Q: The target is an FCP1 homology domain-containing protein from Bacteroidota, possibly just one domain of it.

Target sequence: MKILLDIDGVMIPARPWQSYQIGADGFGMFSELSINCLNEIINSSDKPEIVLTTSHKHSFTIKQWSNIFQNRKITKTKINKLNTNNLNTSRIDEIRSWYLKNQNENFIIIDDDKSLNALDTSFKNDHLILTKPTIGLNKTATEEAISKIKHLLAVNEY

Starting minibinder: NEEEEFSEEEEARLADENLRLMREALRKVLAEYRGVSSESEEGRARRNILINMIDFLAFMYMKVAGIYNRRAEDEILEEYRRALRQ

Folding the sequences together gives this model.
Amino acid sequence: MKILLDIDGVMIPARPWQSYQIGADGFGMFSELSINCLNEIINSSDKPEIVLTTSHKHSFTIKQWSNIFQNRKITKTKINKLNTNNLNTSRIDEIRSWYLKNQNENFIIIDDDKSLNALDTSFKNDHLILTKPTIGLNKTATEEAISKIKHLLAVNEY
Amino acid sequence: NEEEEFSEEEEARLADENLRLMREALRKVLAEYRGVSSESEEGRARRNILINMIDFLAFMYMKVAGIYNRRAEDEILEEYRRALRQ
């Protein structure tokens, strides 16, 4: 299962009542709720691989990203990232470009970008989990993600 | 839910305070970045970490400002852009 994961507004909520903590690695700390939720999604996935979609993805190598996730207690997954490094590319175009090259993959998308509502309805129903950016990844979003994972794995059993 | 629920008015007021704190944090990290020498390997490594911190804080600042229909301060964003060009 490929997990296209954003960070800002997903793992790090844009909370108006919270200051942001920065780790020794120079990256923002994840919320405890979002860490627990992501680990639950990972534990429900066969061969989980995070594919980072974050605007920060090019700031670190894959090895550095793996360390960043390990430092935040997220260890039972492969870490990868999108290869797109063009600041003018929209999130929806980044996802479409990735999908064209990965059409046979089982995947979900966890993102807070409301522009992704422009994706086709069937595609969204199968793959997209939108978070509220002020809350991030929570129990409701986690239940939705696990439900989509189970559906995708059942449909694609060959 | 592990979070307290706030009314829209309370969230907006807390967002204004959070934006102020993020501007202060971003200015502090920018000031440190300007003070770290690029002549040593240790200084270059520290500057790389500080750039990542600046980038993170700037993105979160712009994101909170956008959610609550607040104008991001042009002065702080221009300082951020200048830091990225160095």

A: Every structure and outcome here is a computed prediction, and none has been confirmed by experiment.

Q: Is the L14I+I49E+K63E variant predicted to bind more strongly or more weakly than the starting baseline?

A: More weakly. It has no reliable modelled pose, so only the old contacts offer clues. The binder's Leu14 rests on target Trp17, its Ile49 grazes target Ala24 and Gly26, and its Lys63 forms a salt bridge with target Asp112 beside Asp8. A glutamate facing those aspartates would likely be repelled, though the other substitutions may contribute. The baseline stays.

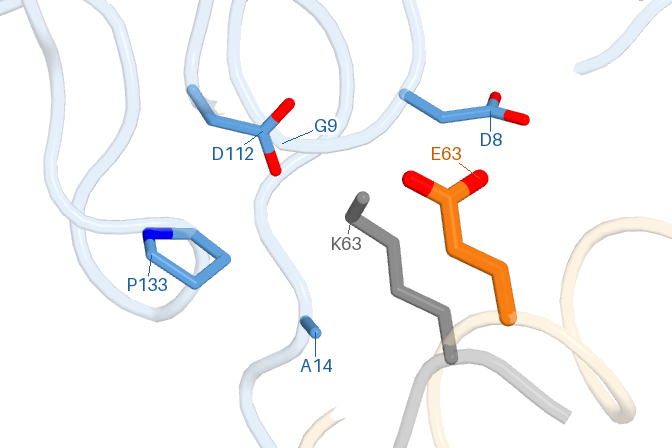
K63E near target Asp8 and Asp112, with the old side chain gray, the new one orange and target residues blue. Here and below, any dashes link polar atoms that lie close in one sampled model; the text goes by what most predictions agree on, which may be fewer bonds.

Q: How does E3K+F56D+L57Y compare with the baseline in predicted affinity?

A: It falls short, with no dependable pose, and is dropped. In the baseline, the binder's Glu3 touches target Ile135. On the second helix, its Phe56 nestles among target Ile12, Tyr20, Ile22 and Gly28, and its Leu57 also meets Ile22. Putting a charged aspartate into that largely nonpolar patch is a plausible cost, but it is not tested alone.

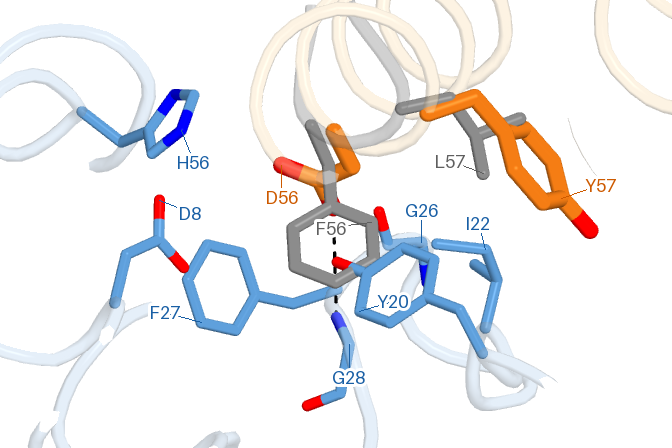
F56D and L57Y with target Ile22, Tyr20 and Gly28.

Q: Is E2Q+F6Y+K63M a predicted upgrade?

A: No, a downgrade, and its placement is uncertain. The binder's Glu2 and Phe6, in the N-terminal loop, originally touch target Leu33 and Trp17 respectively, and their replacements are fairly conservative. Methionine at binder position 63 keeps a long chain but cannot form the salt bridge to target Asp112, which makes it the likeliest suspect. Nothing is kept.

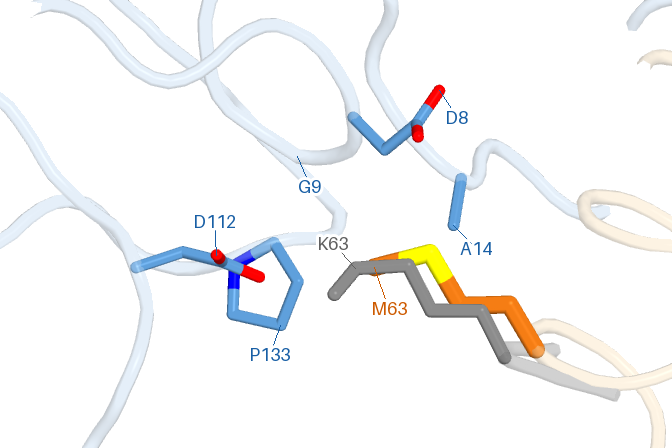
K63M beside target Asp8, Ala14 and Asp112.

Q: Should I expect N18V+V64L+Y68L to leave binding intact, or change it?

A: Expect a large change for the worse; the model cannot place this variant convincingly, so the baseline stands. The binder's Asn18 hydrogen-bonds to the backbone of target Arg15 and Gln18, which a valine side chain cannot do. Its Val64 sits against target Ala14, where leucine might crowd, and its Tyr68 covers target Pro16 and Thr134. Any of these could matter.

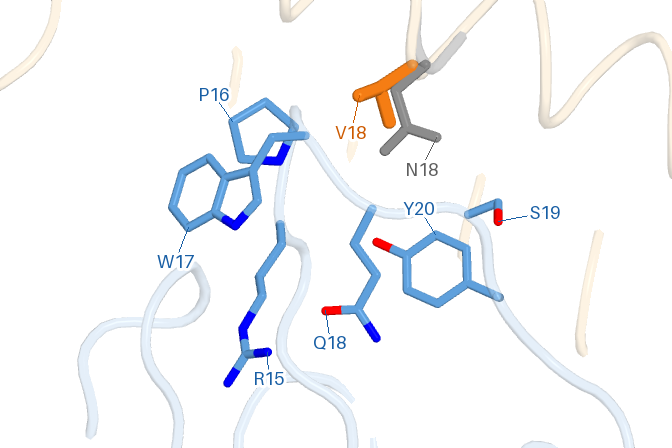
N18V overlaid on the baseline's pose, near target Arg15, Pro16 and Gln18.

Q: Would F56L+I67Y+Y68K hurt the binder's grip?

A: Yes, it is predicted to weaken binding, and no trustworthy pose emerges. Leucine at binder position 56 offers less surface than phenylalanine to target Ile12, Tyr20 and Ile22. The binder's Ile67, against target Pro133 and Thr134, becomes bulkier, while its Tyr68 loses the ring that lies on target Pro16. These effects cannot be separated, and the variant is discarded.

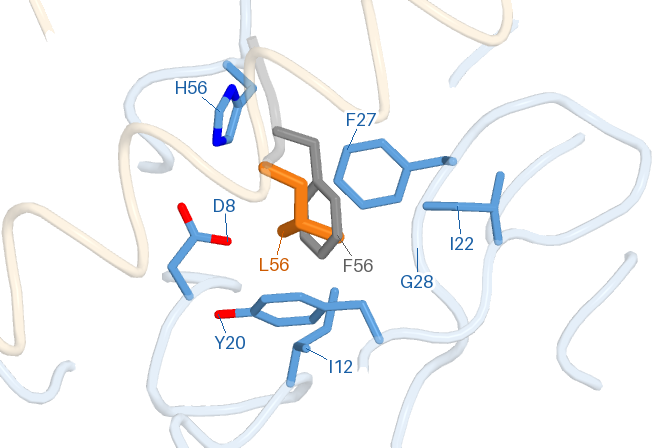
F56L among target Ile12, Tyr20, Ile22 and Phe27.

Q: Should E11Q+M22L+I67L go into the next round?

A: Yes; it is predicted to boost binding and becomes the baseline. The binder's Gln11 still meets target Trp17, its Leu22 still meets target Tyr20, and its Leu67 keeps target Pro133 while leaving Thr134. Elsewhere, binder Asn52 gains a hydrogen bond to the target's Asp25 backbone, and binder Asp55 gains one to target Ser59, although some packing is lost. The second helix may be seated better, but no single substitution can take the credit.

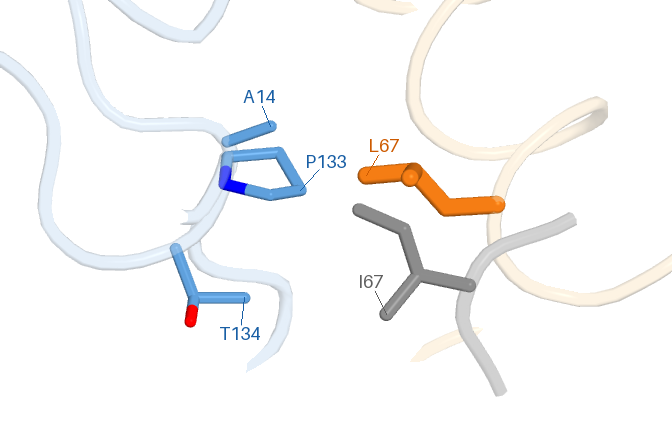
I67L next to target Pro133 and Thr134.

Q: Is the L14F variant a stronger or weaker binder than this baseline?

A: Stronger, the model predicts, so it is carried forward. Binder position 14, on the first helix, lies against target Pro16 and Trp17 both before and after. A flat aromatic ring probably covers the proline and tryptophan rings better than leucine does. This substitution comes alone, so the gain is its own, despite lost contacts at binder Glu3 and Met53.

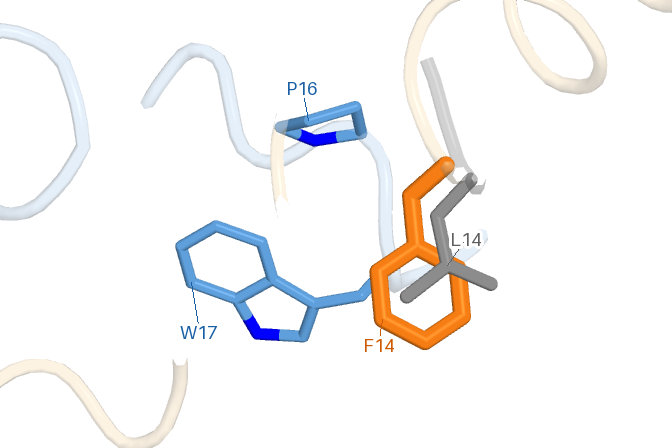
L14F against target Pro16 and Trp17.

Q: I would like to know how E4N+N18D+N48H compares with the baseline.

A: Its predicted affinity matches the baseline closely, and it is not adopted. The binder's Asn4 keeps the hydrogen bond that Glu4 makes to target Thr134. Its Asp18, like Asn18, touches target Pro16 and hydrogen-bonds to Tyr20. Binder position 48 only skims the target with either side chain. Preserving the polar contacts may be why so little changes.

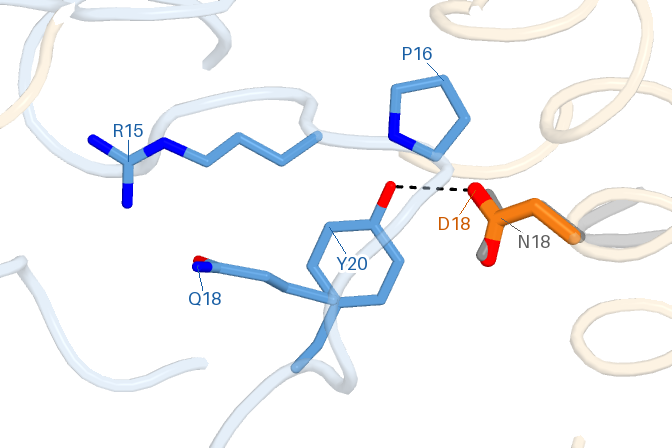
N18D near target Pro16, Gln18 and Tyr20.

Q: Is F6M+A15S+M53I an upgrade?

A: No, it is a large predicted downgrade and is rejected. The binder's Met6 loses the contact Phe6 has with target Trp17, and its Ser15 loses the one Ala15 has with target Pro16. Binder Gln11 and Phe14 also come away from Trp17. The binder's Ile53 keeps the backbone hydrogen bond to target Gly26 and adds contact with Ile22, so the damage more likely lies around the tryptophan.

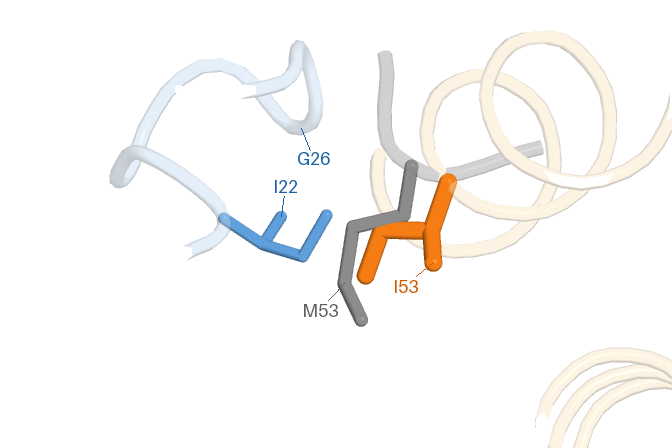
M53I beside target Ile22 and Gly26.

Q: Should I expect F6M+Y68H+L84Q to change binding?

A: Yes, for the worse in the prediction, so the baseline holds. This time the binder's Met6 does reach target Trp17, so methionine there need not break that contact. Its His68 only brushes target Pro16, where Tyr68 sits firmly, and binder Ala15 loses Pro16 too. Binder position 84 stays marginal near target Ser59. Poorer coverage of the proline is a reasonable, unproven explanation.

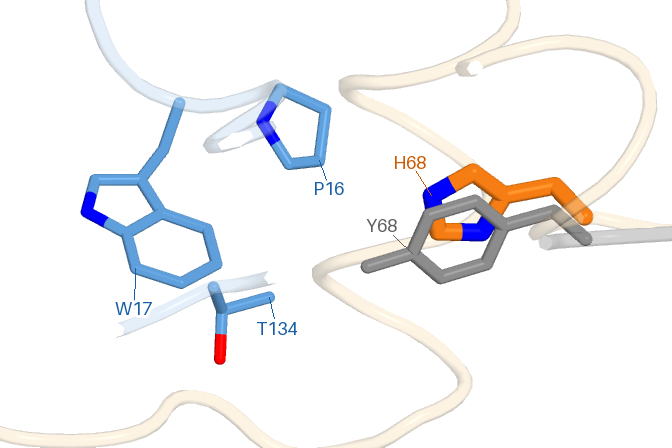
Y68H with target Pro16, Trp17 and Thr134.

Q: Would A25R hurt the binder's grip?

A: No, predicted binding holds steady. The binder's Ala25 has no stable contact with the target, whereas arginine reaches the backbone of target Tyr20 and forms a hydrogen bond. Binder Gln11's helix neighbour Asn18 also gains a bond to the target's Gln18 backbone. These additions bring no clear benefit, perhaps because fixing a flexible arginine in place has its own cost. Alanine stays.

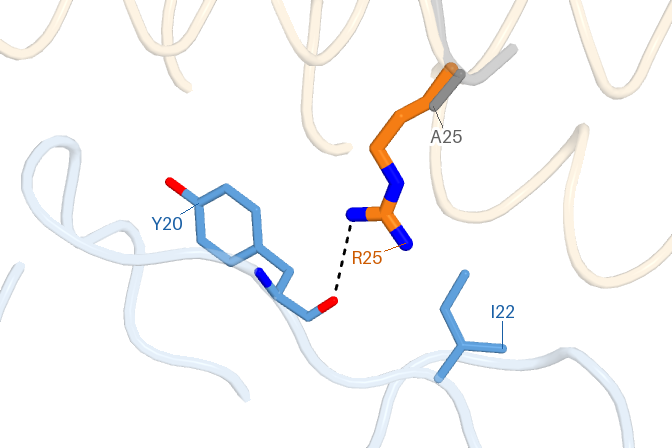
A25R near target Tyr20 and Ile22.

Q: Should F14V+D55S+K63N go into the next round?

A: No; it is predicted to undermine binding severely, and leaves no credible pose. Each substitution shortens a side chain that engages the target. The binder's Phe14 covers target Pro16 and Trp17, its Asp55 hydrogen-bonds to target His56 and Ser59, and its Lys63 pairs with target Asp112. Weakening these separate anchors together could explain the size of the drop.

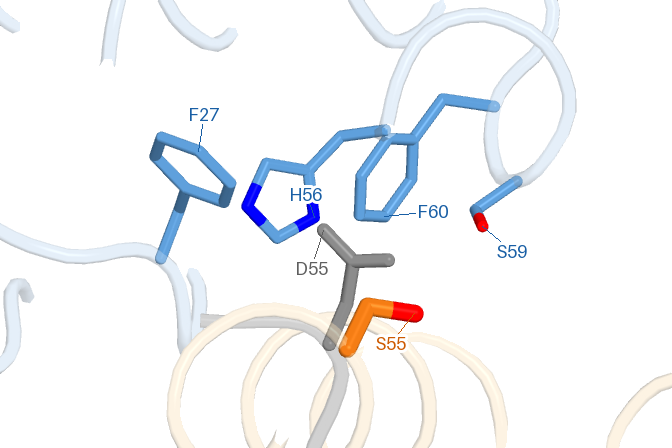
D55S beside target His56, Ser59 and Phe60.

Q: Is F14I+I51Y+N52V predicted to be stronger or weaker than the baseline?

A: Weaker, so it is set aside. The binder's Ile14 still touches target Pro16 and Trp17, but without the aromatic ring that helped earlier. Its Val52 keeps the packing against target Gly26, Phe27 and Phe60, yet cannot make Asn52's hydrogen bond to the target's Asp25 backbone. Binder Tyr51 meets target Phe60 more fully than Ile51 does, apparently without making up the difference.

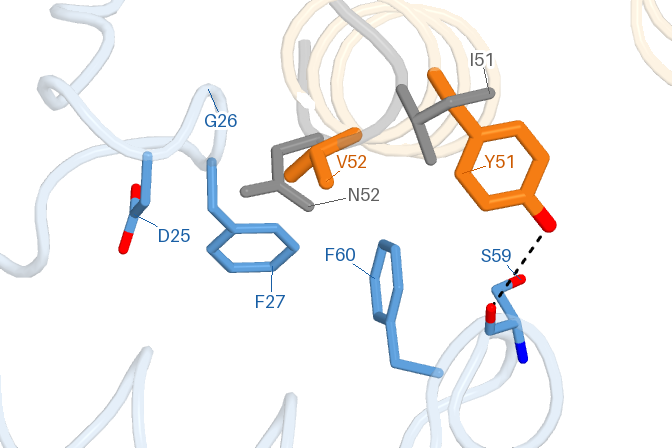
N52V and I51Y near target Asp25, Phe27 and Phe60.

Q: Where does M60Q stand against the baseline in predicted affinity?

A: About level, and methionine is retained. The binder's Met60 lies against target Ile12, Ala14 and Tyr20, while glutamine only grazes Ile12, Pro13 and Ala14. Binder Asn18 also loses its hydrogen bond to target Tyr20, although binder Leu57 now touches that ring. The contacts do not fully explain why this costs so little.

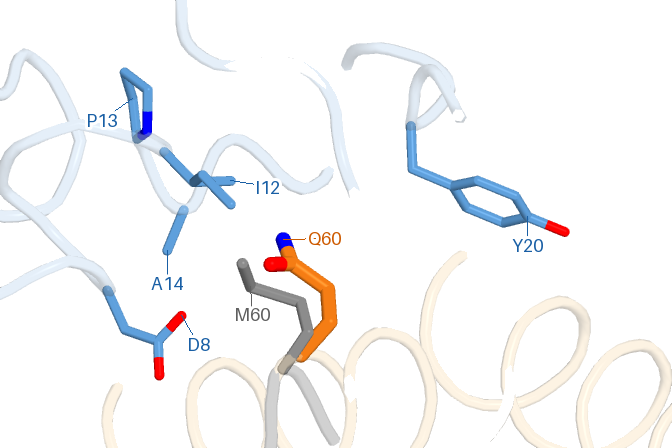
M60Q among target Ile12, Pro13, Ala14 and Tyr20.

Q: Is E4L+L22E+F59Y an upgrade?

A: No, a predicted downgrade, leaving the baseline in place. The binder's Leu4 gives up Glu4's hydrogen bond to target Thr134 and merely skims Trp17. Its Glu22 still touches target Tyr20, now bringing a charge to that ring, and binder Asn18 loses hold of the same tyrosine. Binder Tyr59 keeps Phe59's contacts with target Ser55 and His56, so suspicion falls more on the other substitutions.

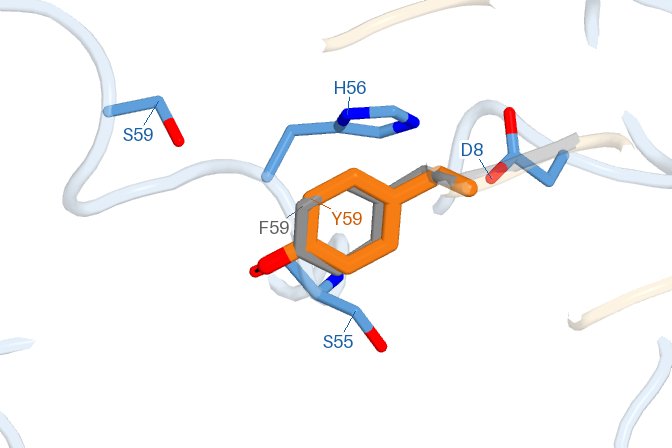
F59Y next to target Ser55 and His56.

Q: Should I expect E5P+N18Q+D55E to leave binding intact, or change it?

A: Expect a change for the better; this becomes the baseline. The binder's Pro5 settles on target Trp17, where Glu5 has no lasting contact, and may stiffen the loop. Its Gln18 keeps the hydrogen bond to target Tyr20 and also reaches the backbone of target Arg15 and Gln18. Its Glu55 keeps the bond to target Ser59 but loses the one to His56. The proline and glutamine look helpful, though neither is tested alone.

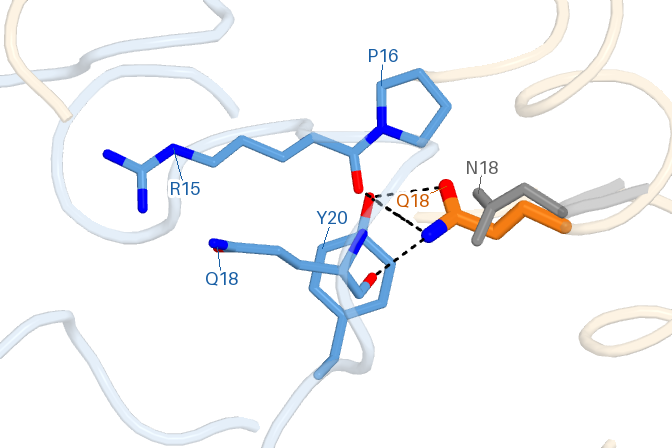
N18Q with target Arg15, Pro16, Gln18 and Tyr20.

Q: Would I49L hurt the binder's grip?

A: No, binding is expected to stay about the same. The binder's Ile49 touches target Asp25, and leucine touches the neighbouring Gly26 instead. Similar nonpolar side chains seem interchangeable at this edge of the interface. Isoleucine remains.

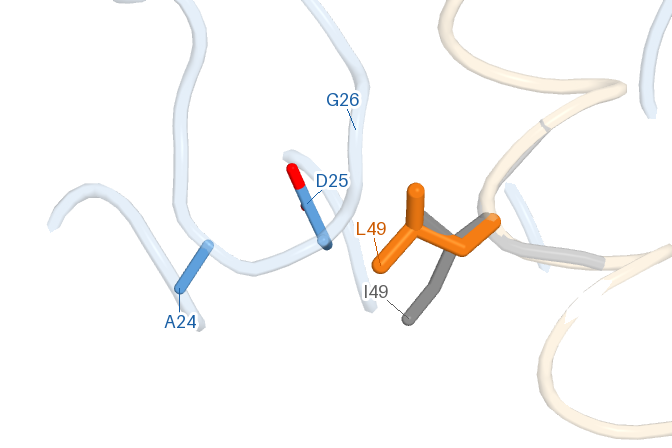
I49L near target Ala24, Asp25 and Gly26.

Q: Should L22R go into the next round?

A: No; it is predicted to undermine binding. The binder's Arg22 lies more fully against target Tyr20 than Leu22, which by now only brushes it. However, binder Gln18 loses its hydrogen bonds to target Tyr20 and the Arg15 backbone, gaining one to the Pro16 backbone instead. The long arginine may be displacing the glutamine from a better arrangement.

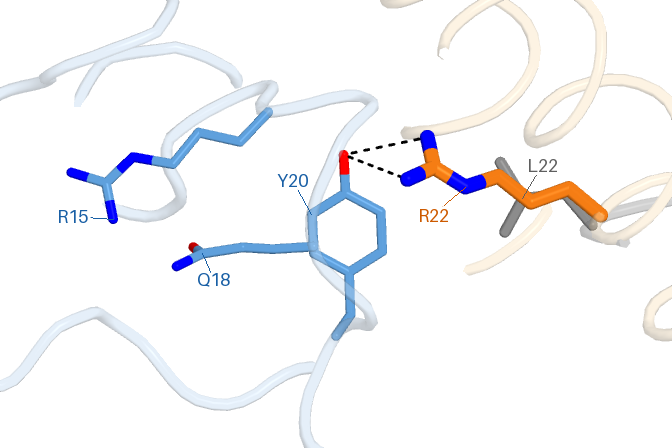
L22R beside target Arg15, Gln18 and Tyr20.

Q: Which design comes out best overall?

A: The one carrying E5P+E11Q+L14F+N18Q+M22L+D55E+I67L. It is predicted to bind far better than the start, with a confidently modelled interface.

Final sequence: NEEEPFSEEEQARFADEQLRLLREALRKVLAEYRGVSSESEEGRARRNILINMIEFLAFMYMKVAGLYNRRAEDEILEEYRRALRQ

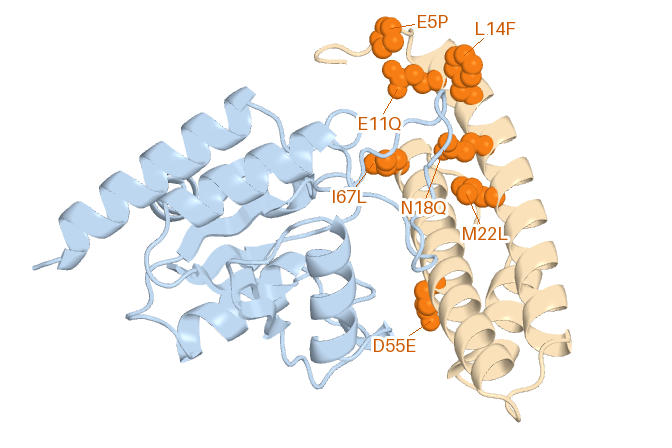
The final complex, with the target pale blue, the binder pale orange and side chains that differ from the start as orange spheres.

Q: What does this target want from a binder?

A: The predictions favor covering target Pro16 and Trp17 with rings and other nonpolar groups. An aromatic residue at binder position 14 has the clearest support, and the binder's Pro5, Phe6, Ala15 and Tyr68 surround the same site. Nearby, they favor a polar side chain at binder position 18, with glutamine reaching both the target backbone and Tyr20, and an uncharged residue such as leucine at binder position 22.

Along the second helix, the favored design sets Phe56 among target Ile12, Tyr20 and Ile22, Phe59 against target His56, and Leu67 on target Pro133. Its Lys63 supplies a positive charge for target Asp8 and Asp112, its Asn52 bonds to the target's Asp25 backbone, and its Glu55 bonds to target Ser59. In the loop, binder Glu4 bonds to target Thr134. These preferences are less certain, because they come from contacts and combined substitutions.

The predictions argue against removing the charge at binder position 63, shrinking the aromatics at 14, 56 or 68, making 18 or 52 nonpolar, or putting a charge at 22. Binder positions 25, 49 and 60 tolerate the single substitutions tried, and an added contact does not by itself mean better predicted binding.